Nanobody replacements against the zebrafish BAZ1B bromodomain

The surface this nanobody covers on the bromodomain of zebrafish BAZ1B is mostly helical, with a hydrophobic patch bordered by small residues, glutamates and lysines. All structures here are computed, and each change in binding is a model's judgement of the interface, not a measurement.

Target sequence: RKKDVELQKCEEILQKIMKFRHSWPFREPVSAEEAEDYQDVITSPMDLTTMQGKFKSSEYHSASDFIEDMKLIFSNAEEYNQPSSNVLTCMSRTEEAFVELLQKS

Starting nanobody: EVQLLESGGGLVQPGGSLRLSCAASGRLFGVILMAWFRQAPGKERELVSEIWYDGSTAYADSVKGRFTISRDNSKNTLYLQMNSLKPEDTAVYYCNAFAVYGGRLEDYWGQGTLVTVSS

A model of the two together, with the target as the first chain:
């Protein structure tokens, strides 16, 4: 099916982003030890491991759904973190890599 | 700032057809993916169809064979031809685009157009 091929491409992109050296701040959910007020500021948390789990559970039904989750990671980072933080630098690098991978598919 | 504007919704009898259009108010550069979503009363928004910049398409199972997505590259316009309409197709239909601008992935949504399928 065409949806299965498109979702396979998305999963491959996710795997590459997981291995990208600047993606480390986004690989796992933000814990209370890292940021005690995180859940107070961010209403819809997302991370790369959660996205990987969603592929394994067949929760993605479209490329659009996958792309929205990746954008959510970046928008949460912008909302929570101060300008010029290391996390936002990593976000910018990771988004650039993600965009390049989307354009090659 | 680019805005997406849907049109073509309305009231139609079961078995009828409608054609939805979505126009951008300016030029969309770096388009990766455009899509139609719909939201029926009391339900979550769901994908109807999507089309990649290279013309590749996907459809929700519930509309496959009845709906056709297409894009006019020259006019920055997305279309959805809806045939053999059923009452369960009743929903607000939204146009969506993902595009790259300045190295950033930009997300665009329209305001929606209502489709009602009823005798």
């Amino acid at each position: 099916r065409k949806k299965d091929v498109e979702l396979q491409k998305c999963e491959e992109i996710l795997q590459k982003i997981m291995k990208f050296r600047h993606s480390w701040p986004f690989r796992e959910p933000v814990s209370a030890e890292e940021a005690e007020d995180y859940q107070d500021v961010i209403t819809s948390p997302m991370d790369l491991t959660t996205m990987q789990g969603k592929f394994k559970s067949s929760e993605y039904h479209s490329a659009s759904d996958f792309i929205e989750d990746m954008k959510l990671i970046f928008s949460n980072a912008e909302e929570y973190n101060q300008p010029s933080s290391n996390v936002l630098t990593c976000m910018s690098r990771t988004e650039e890599a993600f965009v390049e991978l989307l354009q090659k598919s | 700032e680019v805005q997406l504007l849907e049109s073509g919704g309305g009231l139609v009898q079961p078995g009828g057809s409608l054609r939805l259009s979505c126009a951008a108010s300016g030029r969309l550069f770096g388009v990766i993916l455009m899509a139609w979503f719909r939201q029926a009363p009391g339900k979550e928004r769901e994908l109807v169809s999507e089309i990649w910049y290279d013309g590749s398409t996907a459809y929700a199972d519930s509309v496959k064979g009845r709906f056709t997505i297409s894009r006019d590259n020259s006019k920055n316009t997305l279309y959805l031809q809806m045939n053999s309409l059923k009452p369960e197709d009743t929903a607000v239909y939204y146009c969506n685009a993902f595009a790259v601008y300045g190295g950033r992935l930009e997300d665009y949504w329209g305001q929606g157009t209502l489709v009602t399928v009823s005798s």

Numbering runs sequentially along each chain, with no antibody scheme. Each trial is compared with the parent, the best design up to that point.

Trial 1. With L33M in CDR1 and T57D in CDR2, the nanobody is expected to bind about as well as the parent. Methionine rests against the target's A63 and S64 as leucine does, a plausible swap between similarly sized hydrophobic residues. Position 57 only grazes the target either way. The parent stays.

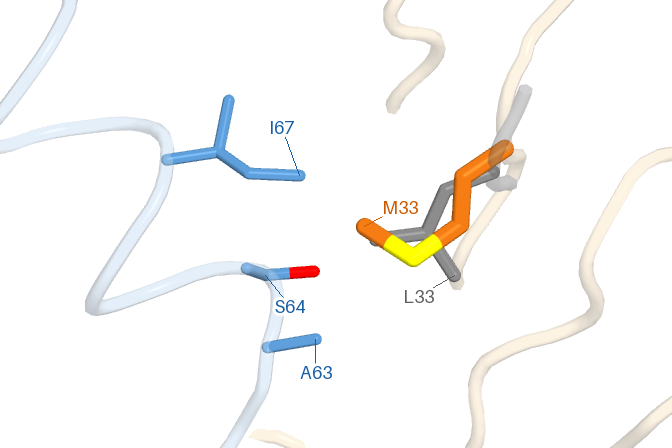
L33M beside target A63, S64 and I67, with the old side chain gray, the new one orange and target residues blue. Dashes in these pictures mark polar contacts in a single prediction; the text goes by what most predictions agree on, which may be fewer bonds.

Trial 2. T57H in CDR2 and R104N in CDR3 give what is expected to be a much weaker binder. The parent's R104 forms salt bridges with target E78 and E95, while the variant has no reliable placement. Losing that long, positive side chain is a likely cause, though the replacements are not separated. Both are dropped.

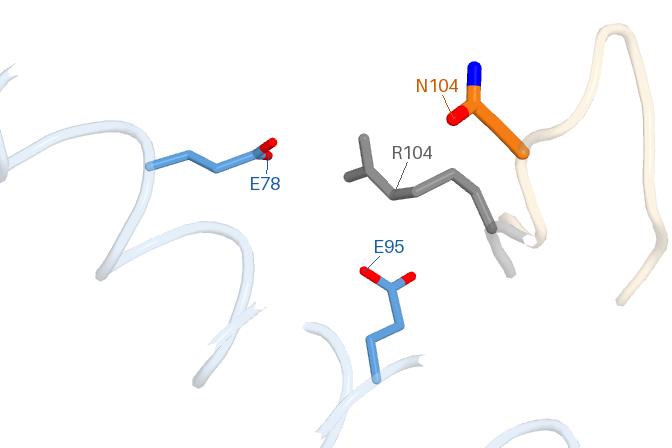
R104N, laid onto the parent's pose, with target E78 and E95.

Trial 3. After S56G and A58N, both in CDR2, a much stronger binder is expected. N58 keeps alanine's packing against target K3 and adds a hydrogen bond to the backbone of target H61, something a methyl group cannot do. Position 56 still just brushes target E6, and the binder's Y53 loses its bond to the backbone of target Q103. The new bond may help, as may glycine's freedom in the turn. The pair is carried forward.

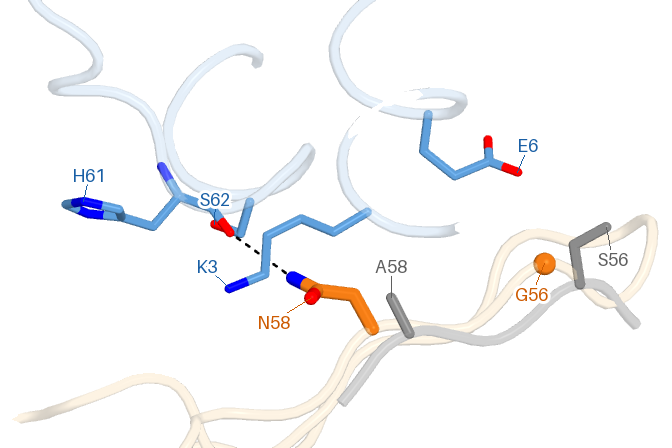
A58N and S56G with target K3, E6, H61 and S62.

Trial 4. The variant carrying W52N in CDR2 and G103N in CDR3 is expected to be a far weaker binder. The parent's W52 hydrogen-bonds to target E6 and lies against E6, C10, A63 and L102, whereas its G103 hardly reaches the target. The model cannot dock the variant with confidence, probably because asparagine covers so much less than the indole ring, although N103 may contribute. Neither is kept.

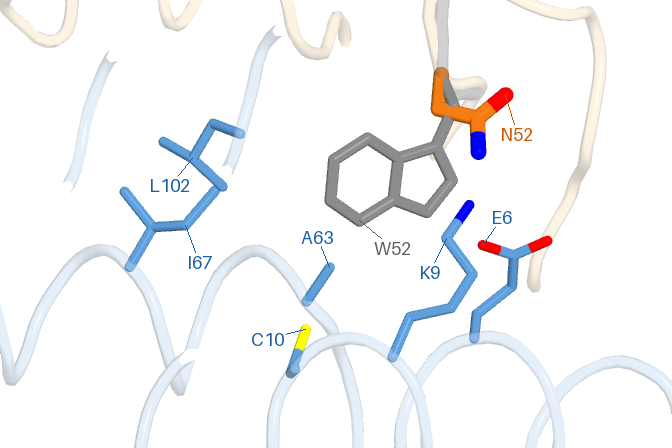
W52N, laid onto the parent's pose, with target E6, K9, C10, A63, I67 and L102.

Trial 5. F98Y and V100A, both in CDR3, yield a design that is expected to be a stronger binder. Tyrosine preserves the ring's packing on target S64, I67 and K71 and adds a hydrogen bond to E68. The smaller A100 gives up target V99 but still touches Q103. Either replacement could supply the gain, and both enter the parent.

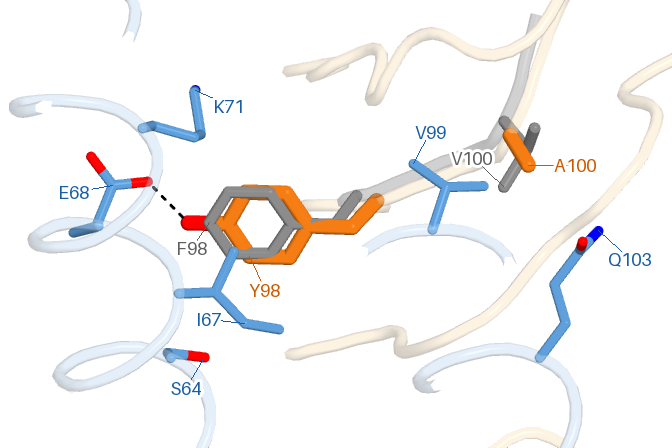
F98Y and V100A with target S64, I67, E68, K71, V99 and Q103.

Trial 6. Combining E50F in CDR2 with L105D in CDR3 is expected to make a much weaker binder. In the parent, E50 hydrogen-bonds to the backbone of target A63 and S64 and to the S64 side chain, while L105 packs on target K71 and V99. The variant docks differently, with F50 on target E95 and V99 and D105 making a backbone hydrogen bond with target K104. A ring in a polar site and a charge in a greasy one presumably both fit poorly. The parent stands.

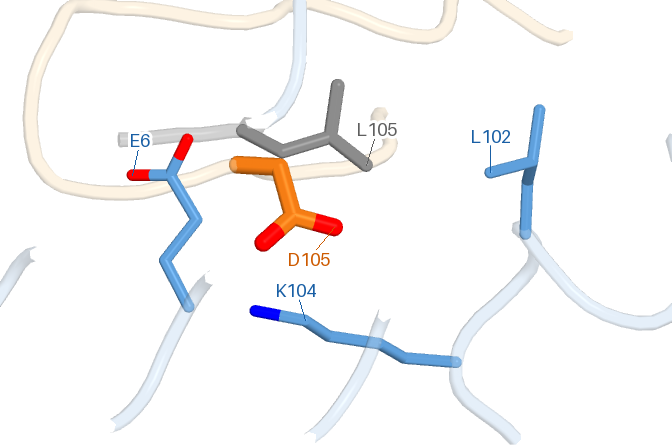
L105D with target E6, L102 and K104, the parent laid onto the variant's pose.

Trial 7. T57S alone, in CDR2, leaves the expected binding essentially unchanged. Threonine and serine both merely skim target E6, so the missing methyl group seems to have little to do. It is not adopted.

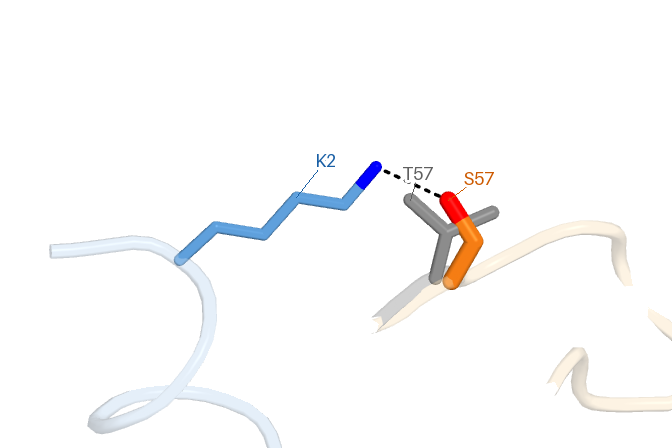
T57S with target K2.

Trial 8. From L33Q in CDR1, a far weaker binder is expected. Leucine packs on target A63, but with glutamine no dependable complex emerges. This single replacement suggests that the site is a poor home for a polar amide, which would have to shed water there. Leucine stays.

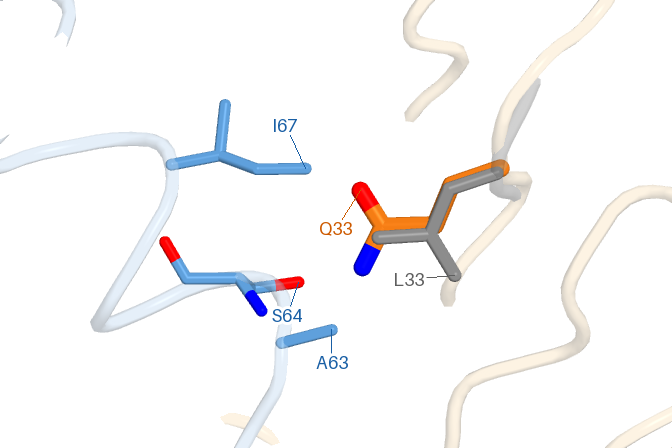
L33Q, laid onto the parent's pose, with target A63, S64 and I67.

Trial 9. The CDR3 replacement D107Q is expected to produce a stronger binder. Aspartate forms a salt bridge with target K71 but also sits near the like charge of E68. Neutral glutamine can both donate and accept hydrogen bonds, and it bonds to both residues. Relief from repulsion apparently outweighs the lost salt bridge, and Q107 is carried forward.

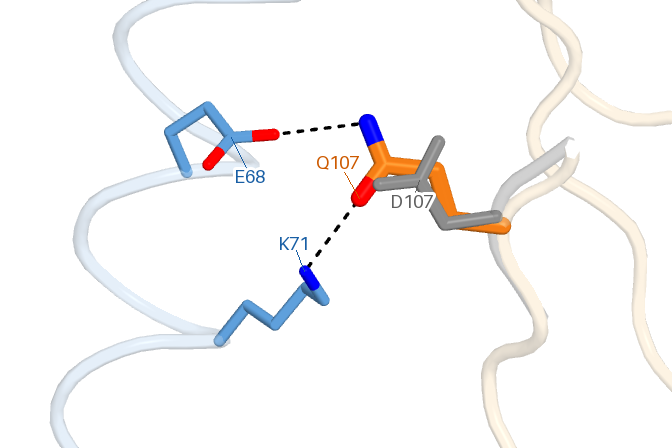
D107Q with target E68 and K71.

Trial 10. With L28T in CDR1 and Y98F in CDR3, the design is expected to be neither a stronger nor a weaker binder. Position 28 has no lasting contact. F98 loses the hydrogen bond to target E68 and packs on S64, I67, E68 and K71, while nearby contacts shift both ways. The hydroxyl therefore looks dispensable in this background. The parent is retained.

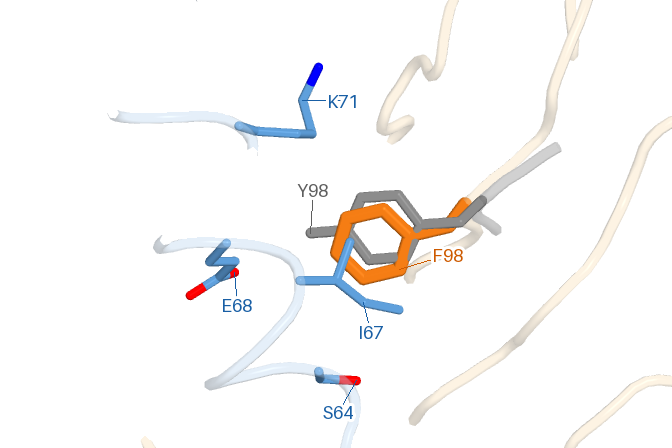
Y98F with target S64, I67, E68 and K71.

Trial 11. F29S in CDR1, Y53G in CDR2 and Y98W in CDR3 together are expected to give a stronger binder. Positions 29 and 53 stay clear of the target. W98 packs on target I67, E68 and K71, the binder's L33 now reaches I67, and L105 gains a backbone hydrogen bond with K71. In exchange, Q107 loses its hydrogen bonds, A100 leaves target Q103, and R104 nears the like charge of K71. The broader ring may help, but indirect effects from the other replacements cannot be excluded. All three are kept.

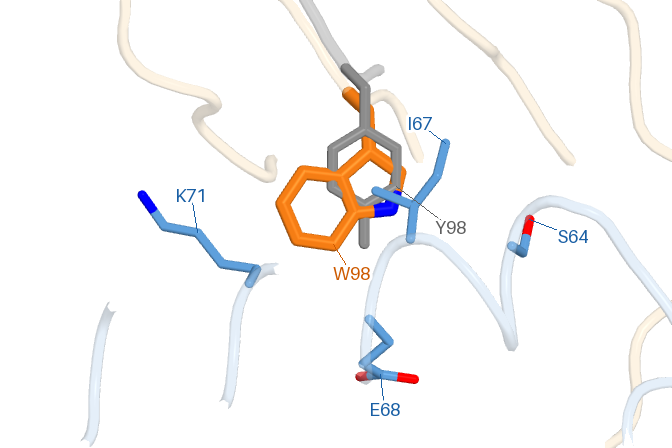
Y98W with target S64, I67, E68 and K71.

Trial 12. For T57S in CDR2 plus G103A in CDR3, no real change in binding is expected. S57 remains at the fringe. The new methyl at 103 packs on target E96, while the binder's W52 loses target C10, and these small shifts may cancel. The parent stays.

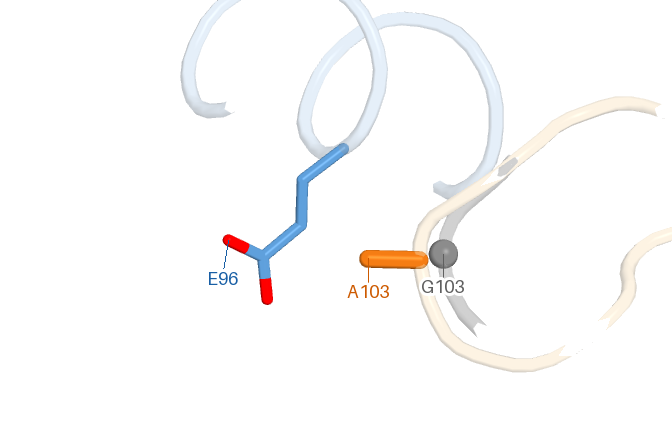
G103A with target E96.

Trial 13. Making L33F in CDR1 is expected to leave a weaker binder. Phenylalanine touches the same target residues as leucine: A63, S64 and I67. However, the binder's E50 loses its packing on target S62 and A63 and its bond to the A63 backbone. The bulkier ring seems to disturb this neighbour, and new contacts, including a salt bridge from binder R45 to target E68, do not compensate. Leucine is retained.

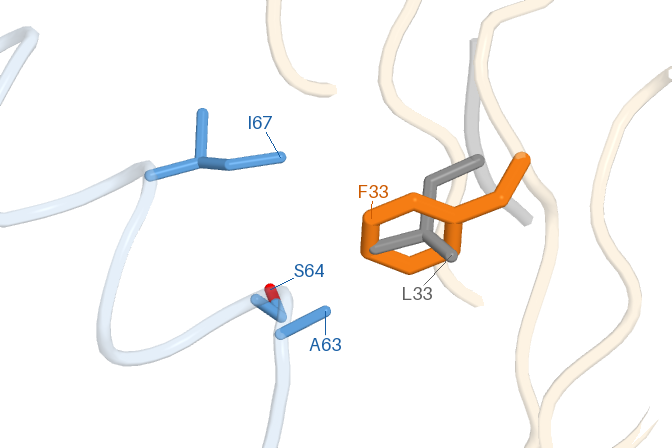
L33F with target A63, S64 and I67.

Trial 14. G56F in CDR2, with G103P and R104I in CDR3, is expected to be a much weaker binder. F56 gains packing on target E6, and P103 on E96. Isoleucine, though, cannot keep arginine's salt bridge to target E78, and the binder's E50 loses its hydrogen bonds to S64. Removing two glycines may also strain the loops, so the cause is uncertain. None is kept.

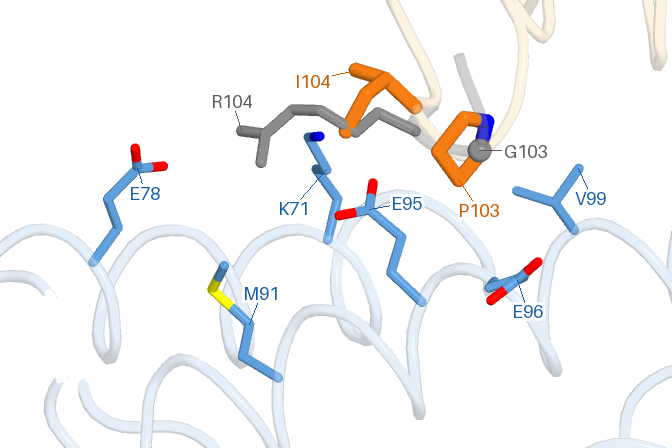
R104I and G103P with target K71, E78, M91, E95, E96 and V99.

Trial 15. When I32V and L33M in CDR1 join G103P in CDR3, a far weaker binder is expected. V32 holds target L102 but loses Q103, M33 loses I67, and P103 packs on E96. Again the binder's E50 parts from target S64. Since methionine was tolerated in trial 1 and proline also features in trial 14, proline is a suspect, though untested alone. The parent stands.

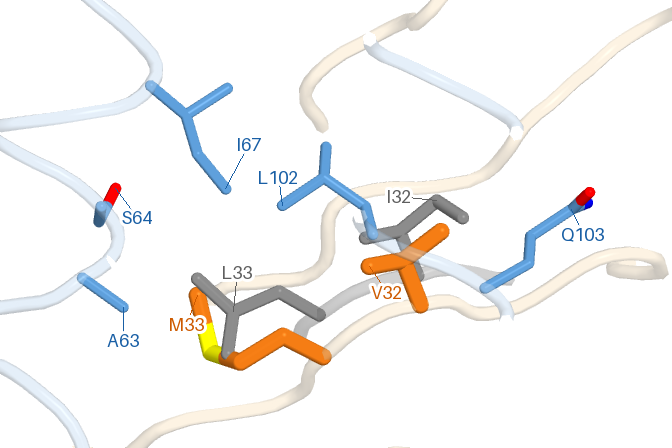
L33M and I32V with target A63, S64, I67, L102 and Q103.

Trial 16. The pair L33N in CDR1 and L105M in CDR3 is expected to be a much weaker binder. M105 keeps the backbone hydrogen bonds to target K71 and E95 and spreads over I67, K71, F74, E95, F98 and V99, though it leaves L102. N33 scarcely meets target A63 and S64, and the binder's E50 loses its bond to the S64 side chain. A polar residue at 33 is the likelier cause, as trial 8 suggests. Both are discarded.

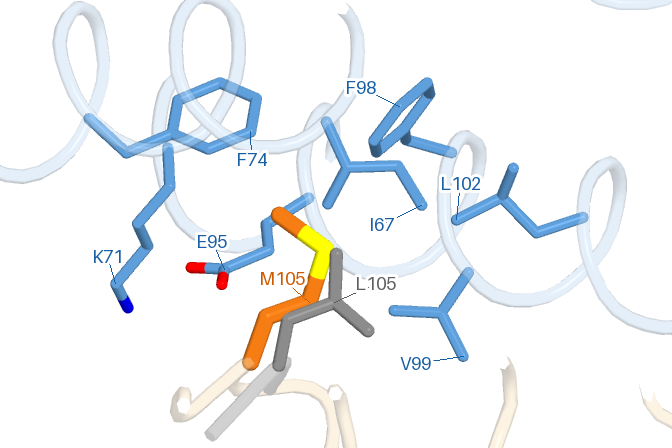
L105M with target I67, K71, F74, E95, F98, V99 and L102.

Trial 17. With only L105Q in CDR3, the nanobody is expected to be a far weaker binder. Leucine lies against target F98, V99 and L102, while the glutamine variant finds no convincing position. Glutamine could in principle make the same backbone bonds, so the hydrophobic side chain appears to be what matters. L105 stays.

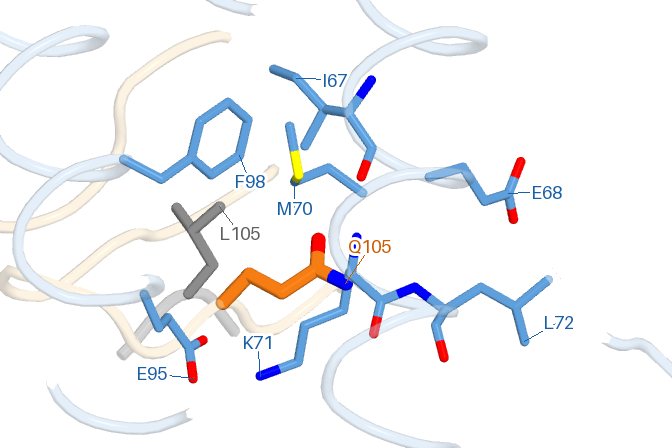
L105Q, laid onto the parent's pose, with target I67, E68, M70, K71, L72, E95 and F98.

Trial 18. L33V in CDR1, N58Y in CDR2 and L105P in CDR3 make what is expected to be a much weaker binder. The shorter V33 packs only on target A63, and Y58 lies on E6, where asparagine only brushes H61 and S62. P105 loses target L102 and the backbone bond to E95, as fits a residue with no amide hydrogen. Hydrophobicity without the right shape seems insufficient, though the effects are entangled. The parent is kept.

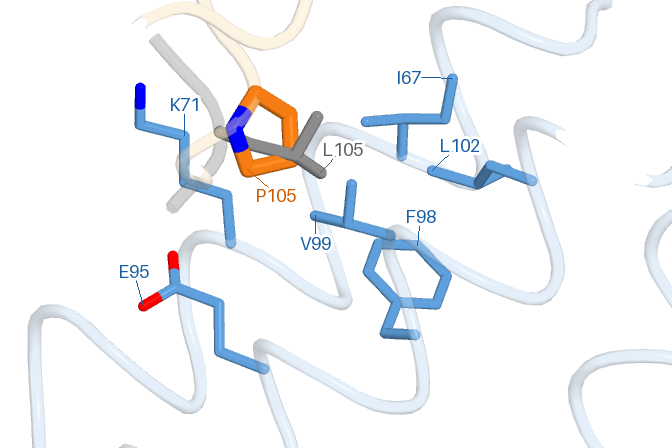
L105P with target I67, K71, E95, F98, V99 and L102.

Trial 19. With L33N in CDR1, T57R in CDR2 and R104K in CDR3, a weaker binder is expected. N33 makes only glancing contact with target A63, S64 and I67, and R57 stays peripheral. Lysine at 104 packs on target E95 but lacks the E78 salt bridge, perhaps through shorter reach. The contacts do not explain why this loss is milder than with N33 in trial 16. None is adopted.

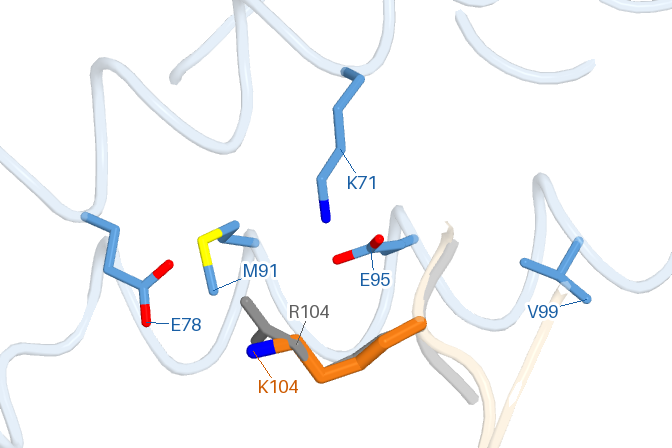
R104K with target K71, E78, M91, E95 and V99.

The best design is the one from trial 11, carrying F29S, Y53G, S56G, A58N, F98W, V100A and D107Q. Its interface is confidently modelled, and it is expected to be a much stronger binder than the start.

Final nanobody: EVQLLESGGGLVQPGGSLRLSCAASGRLSGVILMAWFRQAPGKERELVSEIWGDGGTNYADSVKGRFTISRDNSKNTLYLQMNSLKPEDTAVYYCNAWAAYGGRLEQYWGQGTLVTVSS

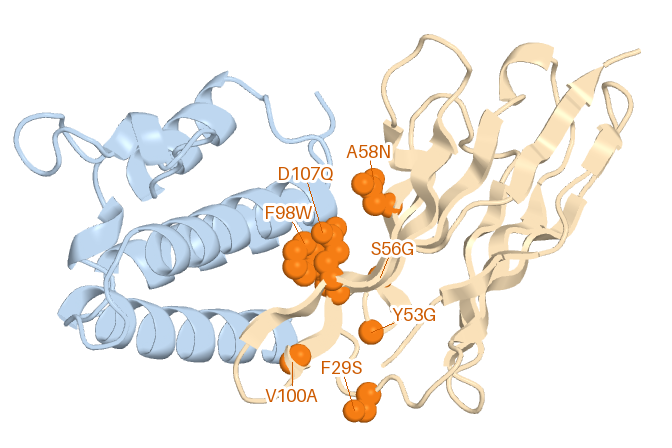
The final complex, with the target pale blue, the binder pale orange and side chains that differ from the start as orange spheres.

For this target, the predictions favor leucine at binder position 105, against target F98, V99 and L102, with its backbone free to bond to K71 and E95. They favor a medium-sized hydrophobic residue at 33, over target A63, S64 and I67, and an aromatic at 98, across I67, E68 and K71. Glutamine at 107 is preferred to an acid beside target E68. Binder I32 on target L102, E50 bonded to A63 and S64, W52 over E6 and C10, and R104 paired with E78 all look worth keeping, though each was replaced only in combination. G56 with N58 is favored as a pair, while 57 tolerates small polar residues. The predictions argue against polar side chains at 33 or 105, extra bulk at 33 and, less certainly, proline at 103 or 105.